# Designing a nanobody against a PII protein

The surface this nanobody covers is mostly helical. One stretch carries acidic side chains and ends in an exposed valine and leucine, while another mixes small and polar residues with long, positively charged ones. It belongs to the nitrogen regulatory protein PII from Sphaerochaeta. All structures and binding effects described here are computed, and none is measured.

Target sequence: MKKLEIIVSQAIDEDFLHDCKVLRVAQHYTKAVGVLGSGHSVPKMGDEIWPQLNNHYMIVVEDEEMEAIKRIVDNLRKTYPNEGIACFVSSVEAL

Starting nanobody: DVQLVESGGGLVQPGGSLRLSCAASESSFSGHLMAWYRQGPGEQRELVAVIASDGVTYYADSVKGRFTISRDNAKNMVYLLMSNLRPEDTAVYYCNRLSRGPWGQGTQVTVSS

Predicted complex (target, then binder):
């Protein structure tokens, strides 16, 4: 199994969820809303200067579903080059 | 400004075939997941098929095995080959990037005896 950690700008969060629903992937996830982040794009600090925030998804999937989610992430990066979306993959076992 | 142009629709008998075409601008096409949607009379727009830039495809259950989506990356074209058409396939068909407006005018497909 693979664990996906996805950090997405709140500005494109609805697009991420919509694309997952359309391709019928990532239907079971854990989501933390309104997380702060500093990365390669404009900071997301939730304040007067940097009012935007990120959301954080944790999703455990098999390889075929992971490939579809990766395509969604790559497509969103291309569609919204000024918004942040990151995806980190690790191997996991469920106990 | 419209960056997507759908064509190839028409009137066809049940069991017939049609091929739809979508001409896209490079900015709407290159590297994107491309999709066909359709909207029947009084219905909500629904996904028909998706094709990734590497050629991997996804289909709605209602059309799997009958429709084939394809793309020509050199020409910025997306196609939908529809076979064994049924009256229920009657709709305006739209091409777009996955889940993104704006929409083109679409192309009407009518399946009627």

Residues are numbered sequentially along each chain, without an antibody numbering scheme. At the start, the binder's CDR1 loop lies against the target's R71, N75, K78 and T79. CDR2 meets the target's L23, A68 and R71, and CDR3 meets D15, D19 and L23. From the binder's framework, L47 rests on the target's V22, and D61 forms a salt bridge with its R24.

Each variant is built on the best design so far, called the reference, and compared with it. Substitutions are always in the binder.

1. The binder's L98, in CDR3, rests against the target's D19 and L23. What is L98E likely to do to binding? Prediction: likely diminish it sharply. The model cannot place this variant on the target with confidence, so there are no new contacts to read. A plausible reason is that glutamate brings a negative charge up to the acidic D19 while taking a nonpolar partner away from L23. The starting design remains the reference.

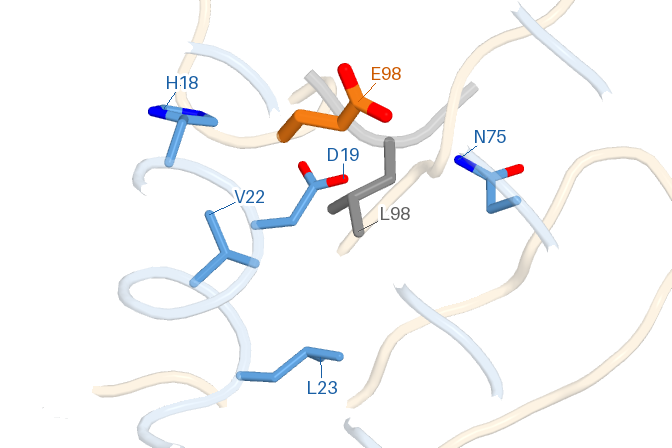
L98E near the target's D19, V22 and L23, with the old side chain in gray, the new one in orange and target residues in blue. Only one of the repeated predictions is pictured each time, with dashes for its possible hydrogen bonds; the description keeps to bonds found in a majority of the models.

2. In CDR2, the binder's V50 also touches the target's L23. Claim: the V50S variant is a better binder than the reference. Agree or disagree? Prediction: disagree; it binds far worse. Again no reliable bound arrangement emerges. Serine is smaller and more polar than valine, so it probably makes a poor neighbor for a leucine, whose side chain offers no hydrogen bonding. V50 stays.

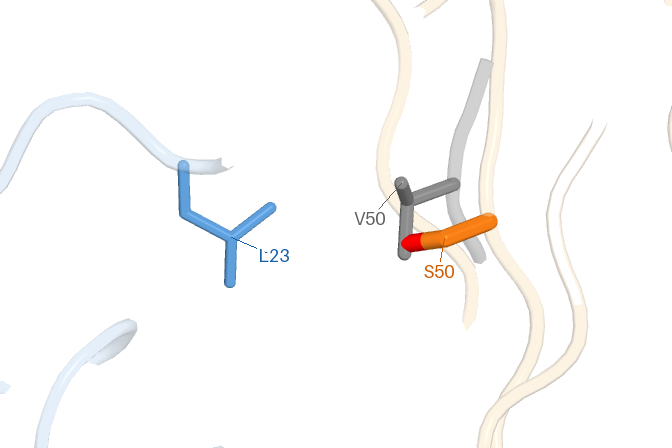
V50S beside the target's L23.

3. This variant pairs V56W in CDR2 with R97V in CDR3. The binder's V56 leans on the target's R71, while R97 only grazes T79. Does the variant still hold onto the target as well as before? Prediction: yes, and even better. W56 spreads across the target's E67, A68 and R71, and V97 just brushes N75 and T79. The binder gives up the hydrogen bond from H32 to the target's N75, as well as the contact between its Y58 and the target's A68. A broad ring suits the small alanine and the carbon stems of its charged neighbors, but this comparison cannot divide the credit between the substitutions. Both enter the reference.

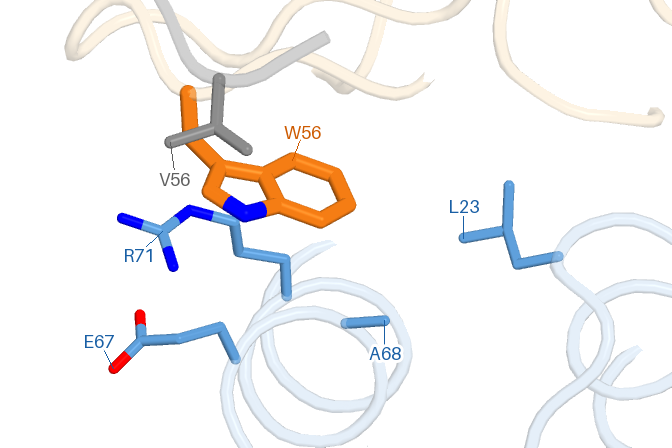
V56W with the target's L23, E67, A68 and R71.

4. The binder's H32, in CDR1, now lies against the target's K78. What is H32D likely to do to binding? Prediction: likely enhance it. Position 32 gains a backbone hydrogen bond to the target's N75, although the aspartate sits near the like-charged D74 and the binder's L98 loses touch with the target's L23. The contacts do not fully explain the gain. An acid may be welcome in the neighborhood of the target's R71 and K78, but it forms no salt bridge here. D32 is carried forward.

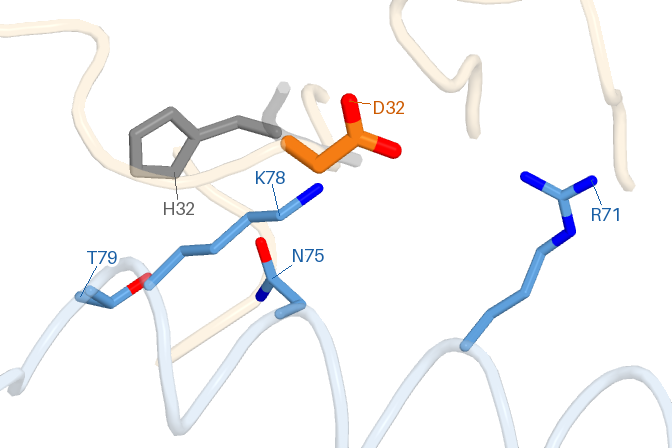
H32D among the target's R71, N75, K78 and T79.

5. Next come S30W in CDR1 and Y58E in CDR2. The binder's S30 skims the target's K78 and T79, and Y58 sits against L23. Claim: this variant is a better binder than the reference. Agree or disagree? Prediction: disagree; it binds worse. Neither new side chain keeps a consistent contact with the target, and the backbone hydrogen bond from the binder's D32 to N75 disappears. Removing an aromatic cover from L23 is a reasonable suspect, though the tryptophan could share the blame. Neither substitution is kept.

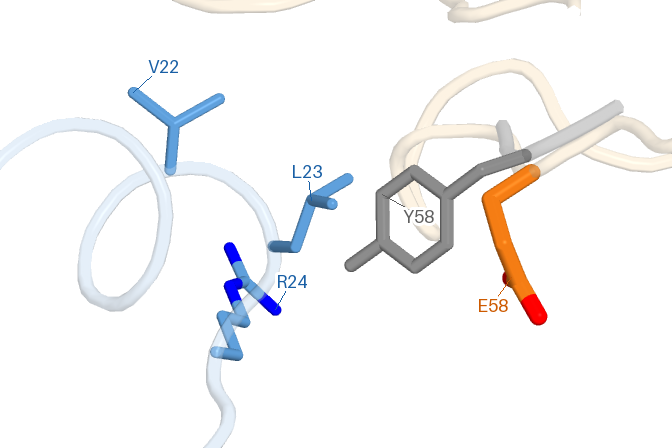
Y58E near the target's V22, L23 and R24.

6. The binder's L33, in CDR1, nestles against the target's R71 and N75, and its backbone forms a hydrogen bond with N75. Does the L33E variant still hold onto the target as well as before? Prediction: no, it holds on far less well. The model finds no dependable way to seat it. An acid beside an arginine can look attractive, but leucine probably uses the nonpolar stem of R71, and burying a charge there would mean stripping away its water. L33 stays.

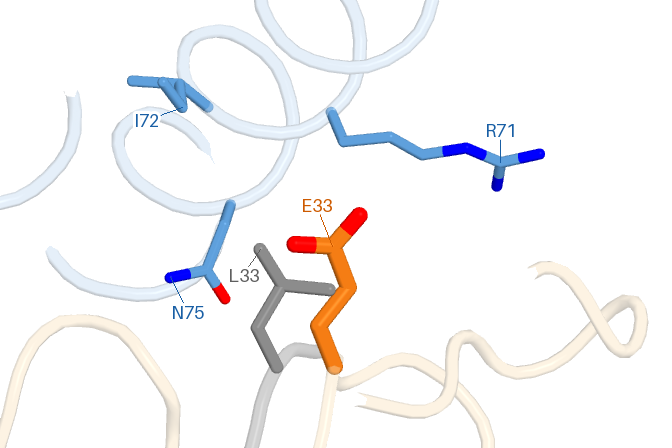
L33E with the target's R71, I72 and N75.

7. This variant combines W56P and L98F. The binder's W56 covers the target's E67, A68 and R71, while L98 touches D19. What is the pair likely to do to binding? Prediction: likely diminish it greatly. The nanobody shifts on the target, leaving P56 in only faint contact with R71, while F98 reaches D19, V22 and L23. New salt bridges join the binder's D32 to the target's R71 and the binder's R100 to the target's D19. These additions apparently cannot make up for the lost tryptophan surface or the altered fit. The reference is unchanged.

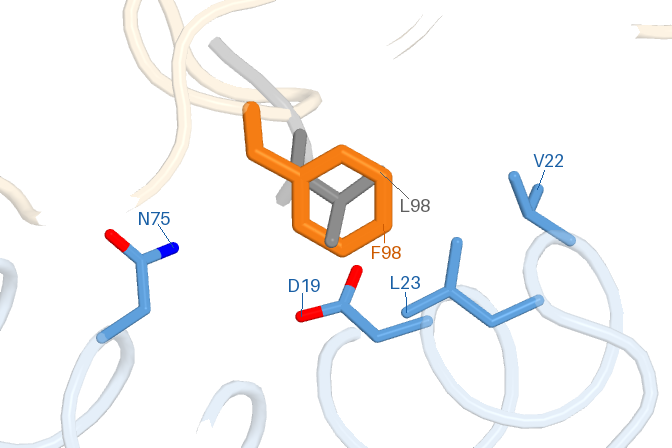
L98F with the target's D19, V22, L23 and N75.

8. L98H changes only the CDR3 leucine that rests on the target's D19. Claim: the L98H variant is a better binder than the reference. Agree or disagree? Prediction: disagree; it binds much worse. The histidine lies against the target's T79 and no longer against D19. Taken with the glutamate result, this suggests that the spot suits a nonpolar side chain of leucine's shape better than a polar one. L98 is retained.

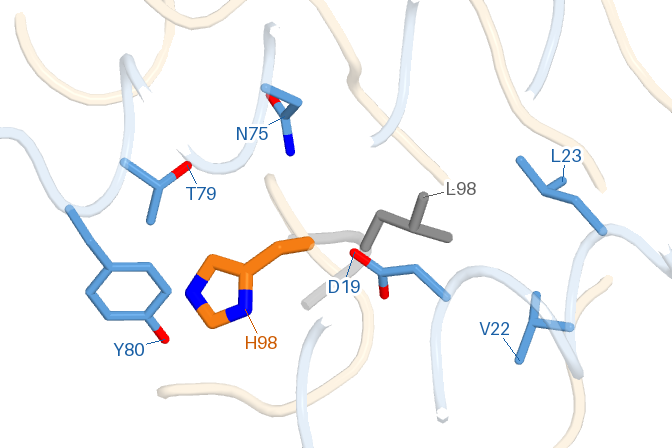
L98H among the target's D19, V22, L23, N75, T79 and Y80.

9. W56F puts a smaller aromatic ring in place of the CDR2 tryptophan that spans the target's E67, A68 and R71. Does this variant still hold onto the target as well as before? Prediction: no, its hold is far weaker. F56 keeps E67 and R71 but misses A68, while the binder's L98 regains the target's L23. Being aromatic is apparently not enough, and the reach of tryptophan's fused rings may be what counts, although the drop is large for so modest a change in contacts. W56 stays.

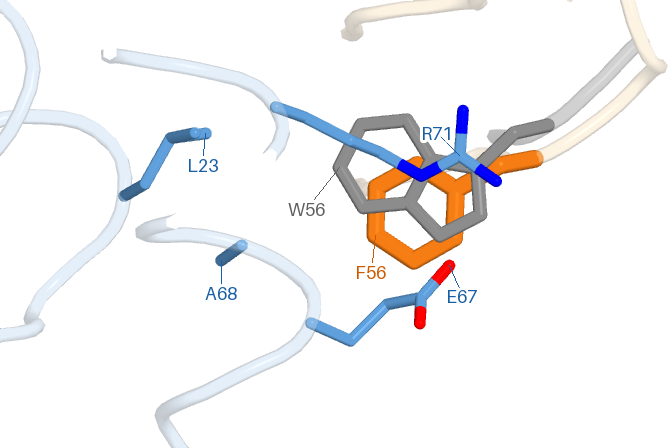
W56F with the target's L23, E67, A68 and R71.

10. W56P now appears by itself, replacing the same tryptophan over the target's E67, A68 and R71. What is it likely to do to binding? Prediction: likely diminish it severely. Proline touches only R71. The binder's A52 also comes against that arginine, but its D32 loses the backbone hydrogen bond to the target's N75. Proline covers little surface and restricts the backbone, and either could matter. Since it is so costly alone, variant 7 says little about L98F. The reference keeps W56.

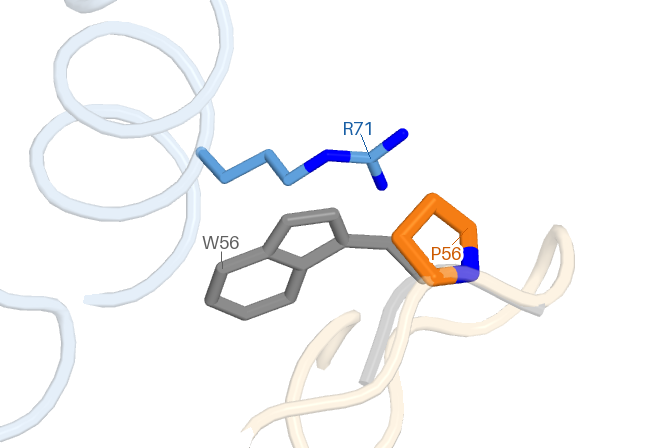
W56P beside the target's R71, with the old binder laid onto the new pose.

11. D32E in CDR1 and R100K in CDR3 both preserve charge. The binder's D32 bonds to the target's N75 through its backbone and sits near D74, while R100 by now only grazes D15 and Y80. Claim: this variant is a better binder than the reference. Agree or disagree? Prediction: disagree; it is about equal. The longer E32 lies against the target's N75 and K78 and forms a salt bridge with K78, but it remains close to D74 and lacks the backbone bond. K100 merely brushes T79 and Y80. Gains and losses may cancel, and an exposed salt bridge is often worth little. Neither substitution is adopted.

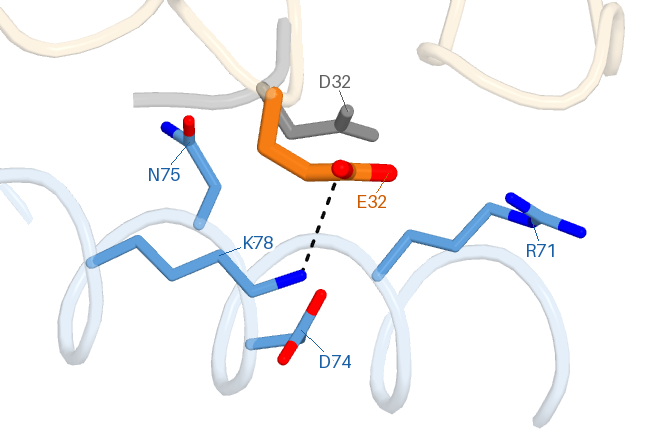
D32E among the target's R71, D74, N75 and K78.

12. L33S shortens the CDR1 leucine that fits against the target's R71 and N75 and bonds to N75 through its backbone. Does this variant still hold onto the target as well as before? Prediction: no, it holds on less well. The backbone bond survives, but the side-chain packing is gone. The binder's D32 picks up a contact with the target's K78, and its S99 gains a hydrogen bond to N75, yet these seem not to replace leucine's nonpolar bulk. L33 is kept.

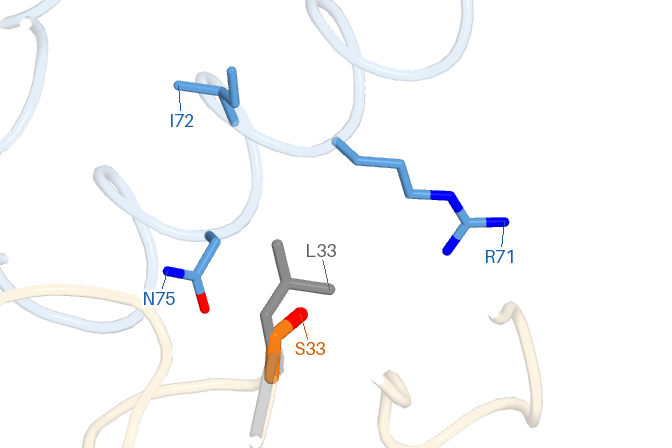
L33S with the target's R71, I72 and N75.

13. The binder's R100, in CDR3, began with a salt bridge to the target's D15, but in the reference it makes only glancing contact with D15 and Y80. What is R100L likely to do to binding? Prediction: likely enhance it. Leucine settles against the target's E14, D15 and H18, and the binder's V50 regains its contact with the target's L23. Even an acidic patch offers carbon atoms to pack against, and a compact side chain may use them better than a long, mobile cation that has no firm partner. L100 joins the reference.

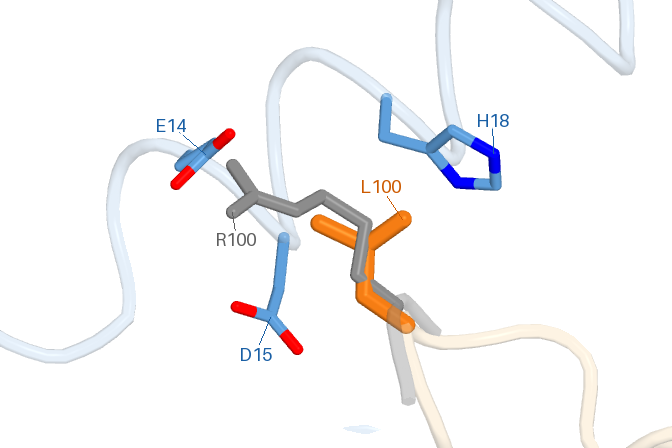
R100L with the target's E14, D15 and H18.

14. L33G removes the side chain that lies against the target's R71 and N75, at the CDR1 position whose backbone bonds to N75. Claim: the L33G variant is a better binder than the reference. Agree or disagree? Prediction: disagree; it binds far worse. Only the backbone bond remains at position 33. The binder's D32 gains packing and a salt bridge with the target's K78, and its L98 reaches N75, but its V50 parts from L23. As with serine, the missing leucine bulk is the likely cause, and glycine may also loosen the loop. The reference stands.

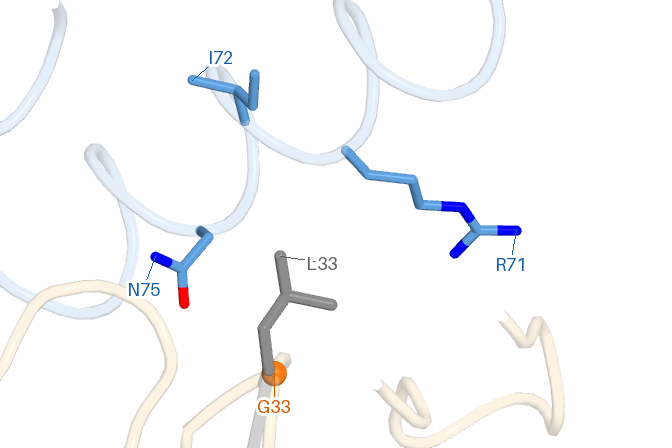
L33G with the target's R71, I72 and N75.

15. D32H restores the original CDR1 residue where the binder's D32 makes a backbone hydrogen bond to the target's N75. Does this variant still hold onto the target as well as before? Prediction: no, it holds on less well. Histidine rests on the target's K78 and T79 and forms a hydrogen bond with T79, and the binder's D61 recovers its salt bridge to the target's R24. However, the backbone bond from position 32 is lost, as is a hydrogen bond from the binder's Y58 to the backbone of the target's L23. The result agrees with variant 4 and suggests that aspartate seats the loop more favorably. D32 stays.

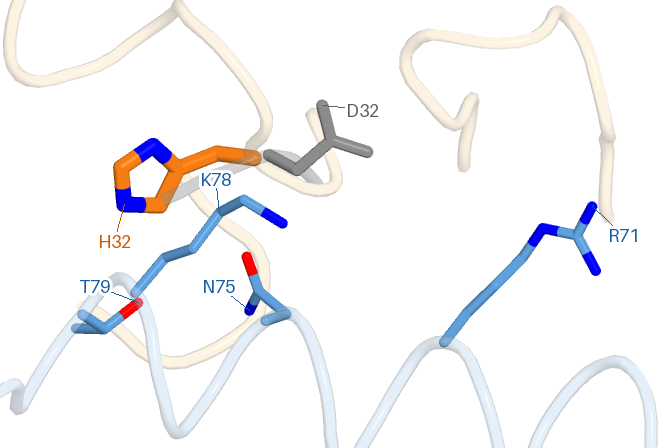
D32H among the target's R71, N75, K78 and T79.

16. The binder's G31, in CDR1, lightly brushes the target's N75, K78 and T79. What is G31N likely to do to binding? Prediction: likely diminish it. Asparagine both touches T79 and forms a hydrogen bond with it, so the contacts do not account for the decline. The loop may depend on glycine's small size or backbone freedom. G31 is retained.

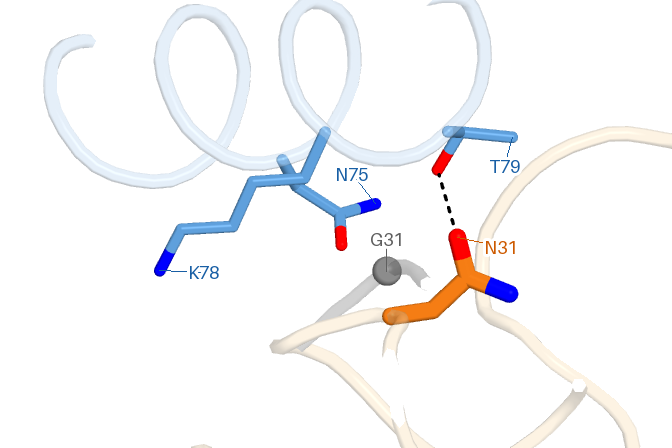
G31N near the target's N75, K78 and T79.

17. V50W enlarges the CDR2 valine that sits against the target's L23. Claim: the V50W variant is a better binder than the reference. Agree or disagree? Prediction: disagree; it binds far worse. The model gives no trustworthy placement on the target. Tryptophan is probably too large for this space, and together with the serine result, that points to a position sensitive to both size and polarity. V50 stays.

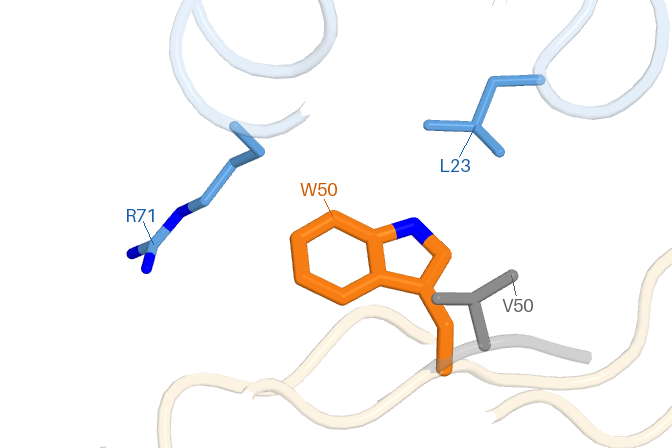
V50W with the target's L23 and R71.

The best design overall is variant 13, which carries H32D, V56W, R97V and R100L. It is predicted to bind far better than the starting nanobody, and its interface is modelled with confidence.

Final nanobody: DVQLVESGGGLVQPGGSLRLSCAASESSFSGDLMAWYRQGPGEQRELVAVIASDGWTYYADSVKGRFTISRDNAKNMVYLLMSNLRPEDTAVYYCNVLSLGPWGQGTQVTVSS

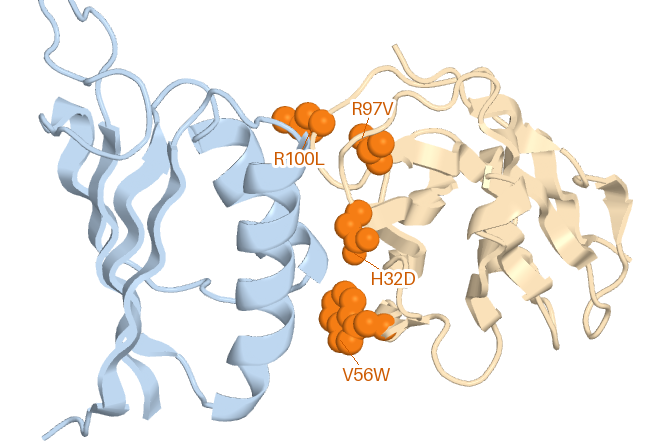
The whole final complex, with the target in pale blue, the binder in pale orange and the side chains that differ from the start as orange spheres.

On this target, the predictions favor well-fitted nonpolar side chains, even against charged residues. The binder's position 56 does best with tryptophan across the target's E67, A68 and R71. Leucine is favored at 33 against R71 and N75, at 98 against D19, and at 100 against E14, D15 and H18. The target's L23 appears to want a compact valine at binder position 50, with Y58 alongside, though that tyrosine is never changed alone. In CDR1, the predictions prefer glycine to asparagine at 31 and aspartate to histidine at 32.

Polar contacts complete the modelled interface. The backbones of the binder's D32 and L33 bond to the target's N75, the binder's D54 pairs with R71, its S99 bonds to D19, and its Y58 bonds to the backbone of L23. The framework's L47 covers the target's V22. The roles of L47, D54 and S99 go untested by substitution.

The predictions argue against putting an acid at 33 or 98, shrinking 33 or 56, and making 50 either polar or bulky. They also caution against judging a variant by its new hydrogen bonds and salt bridges, which here repeatedly appear without any improvement in computed binding.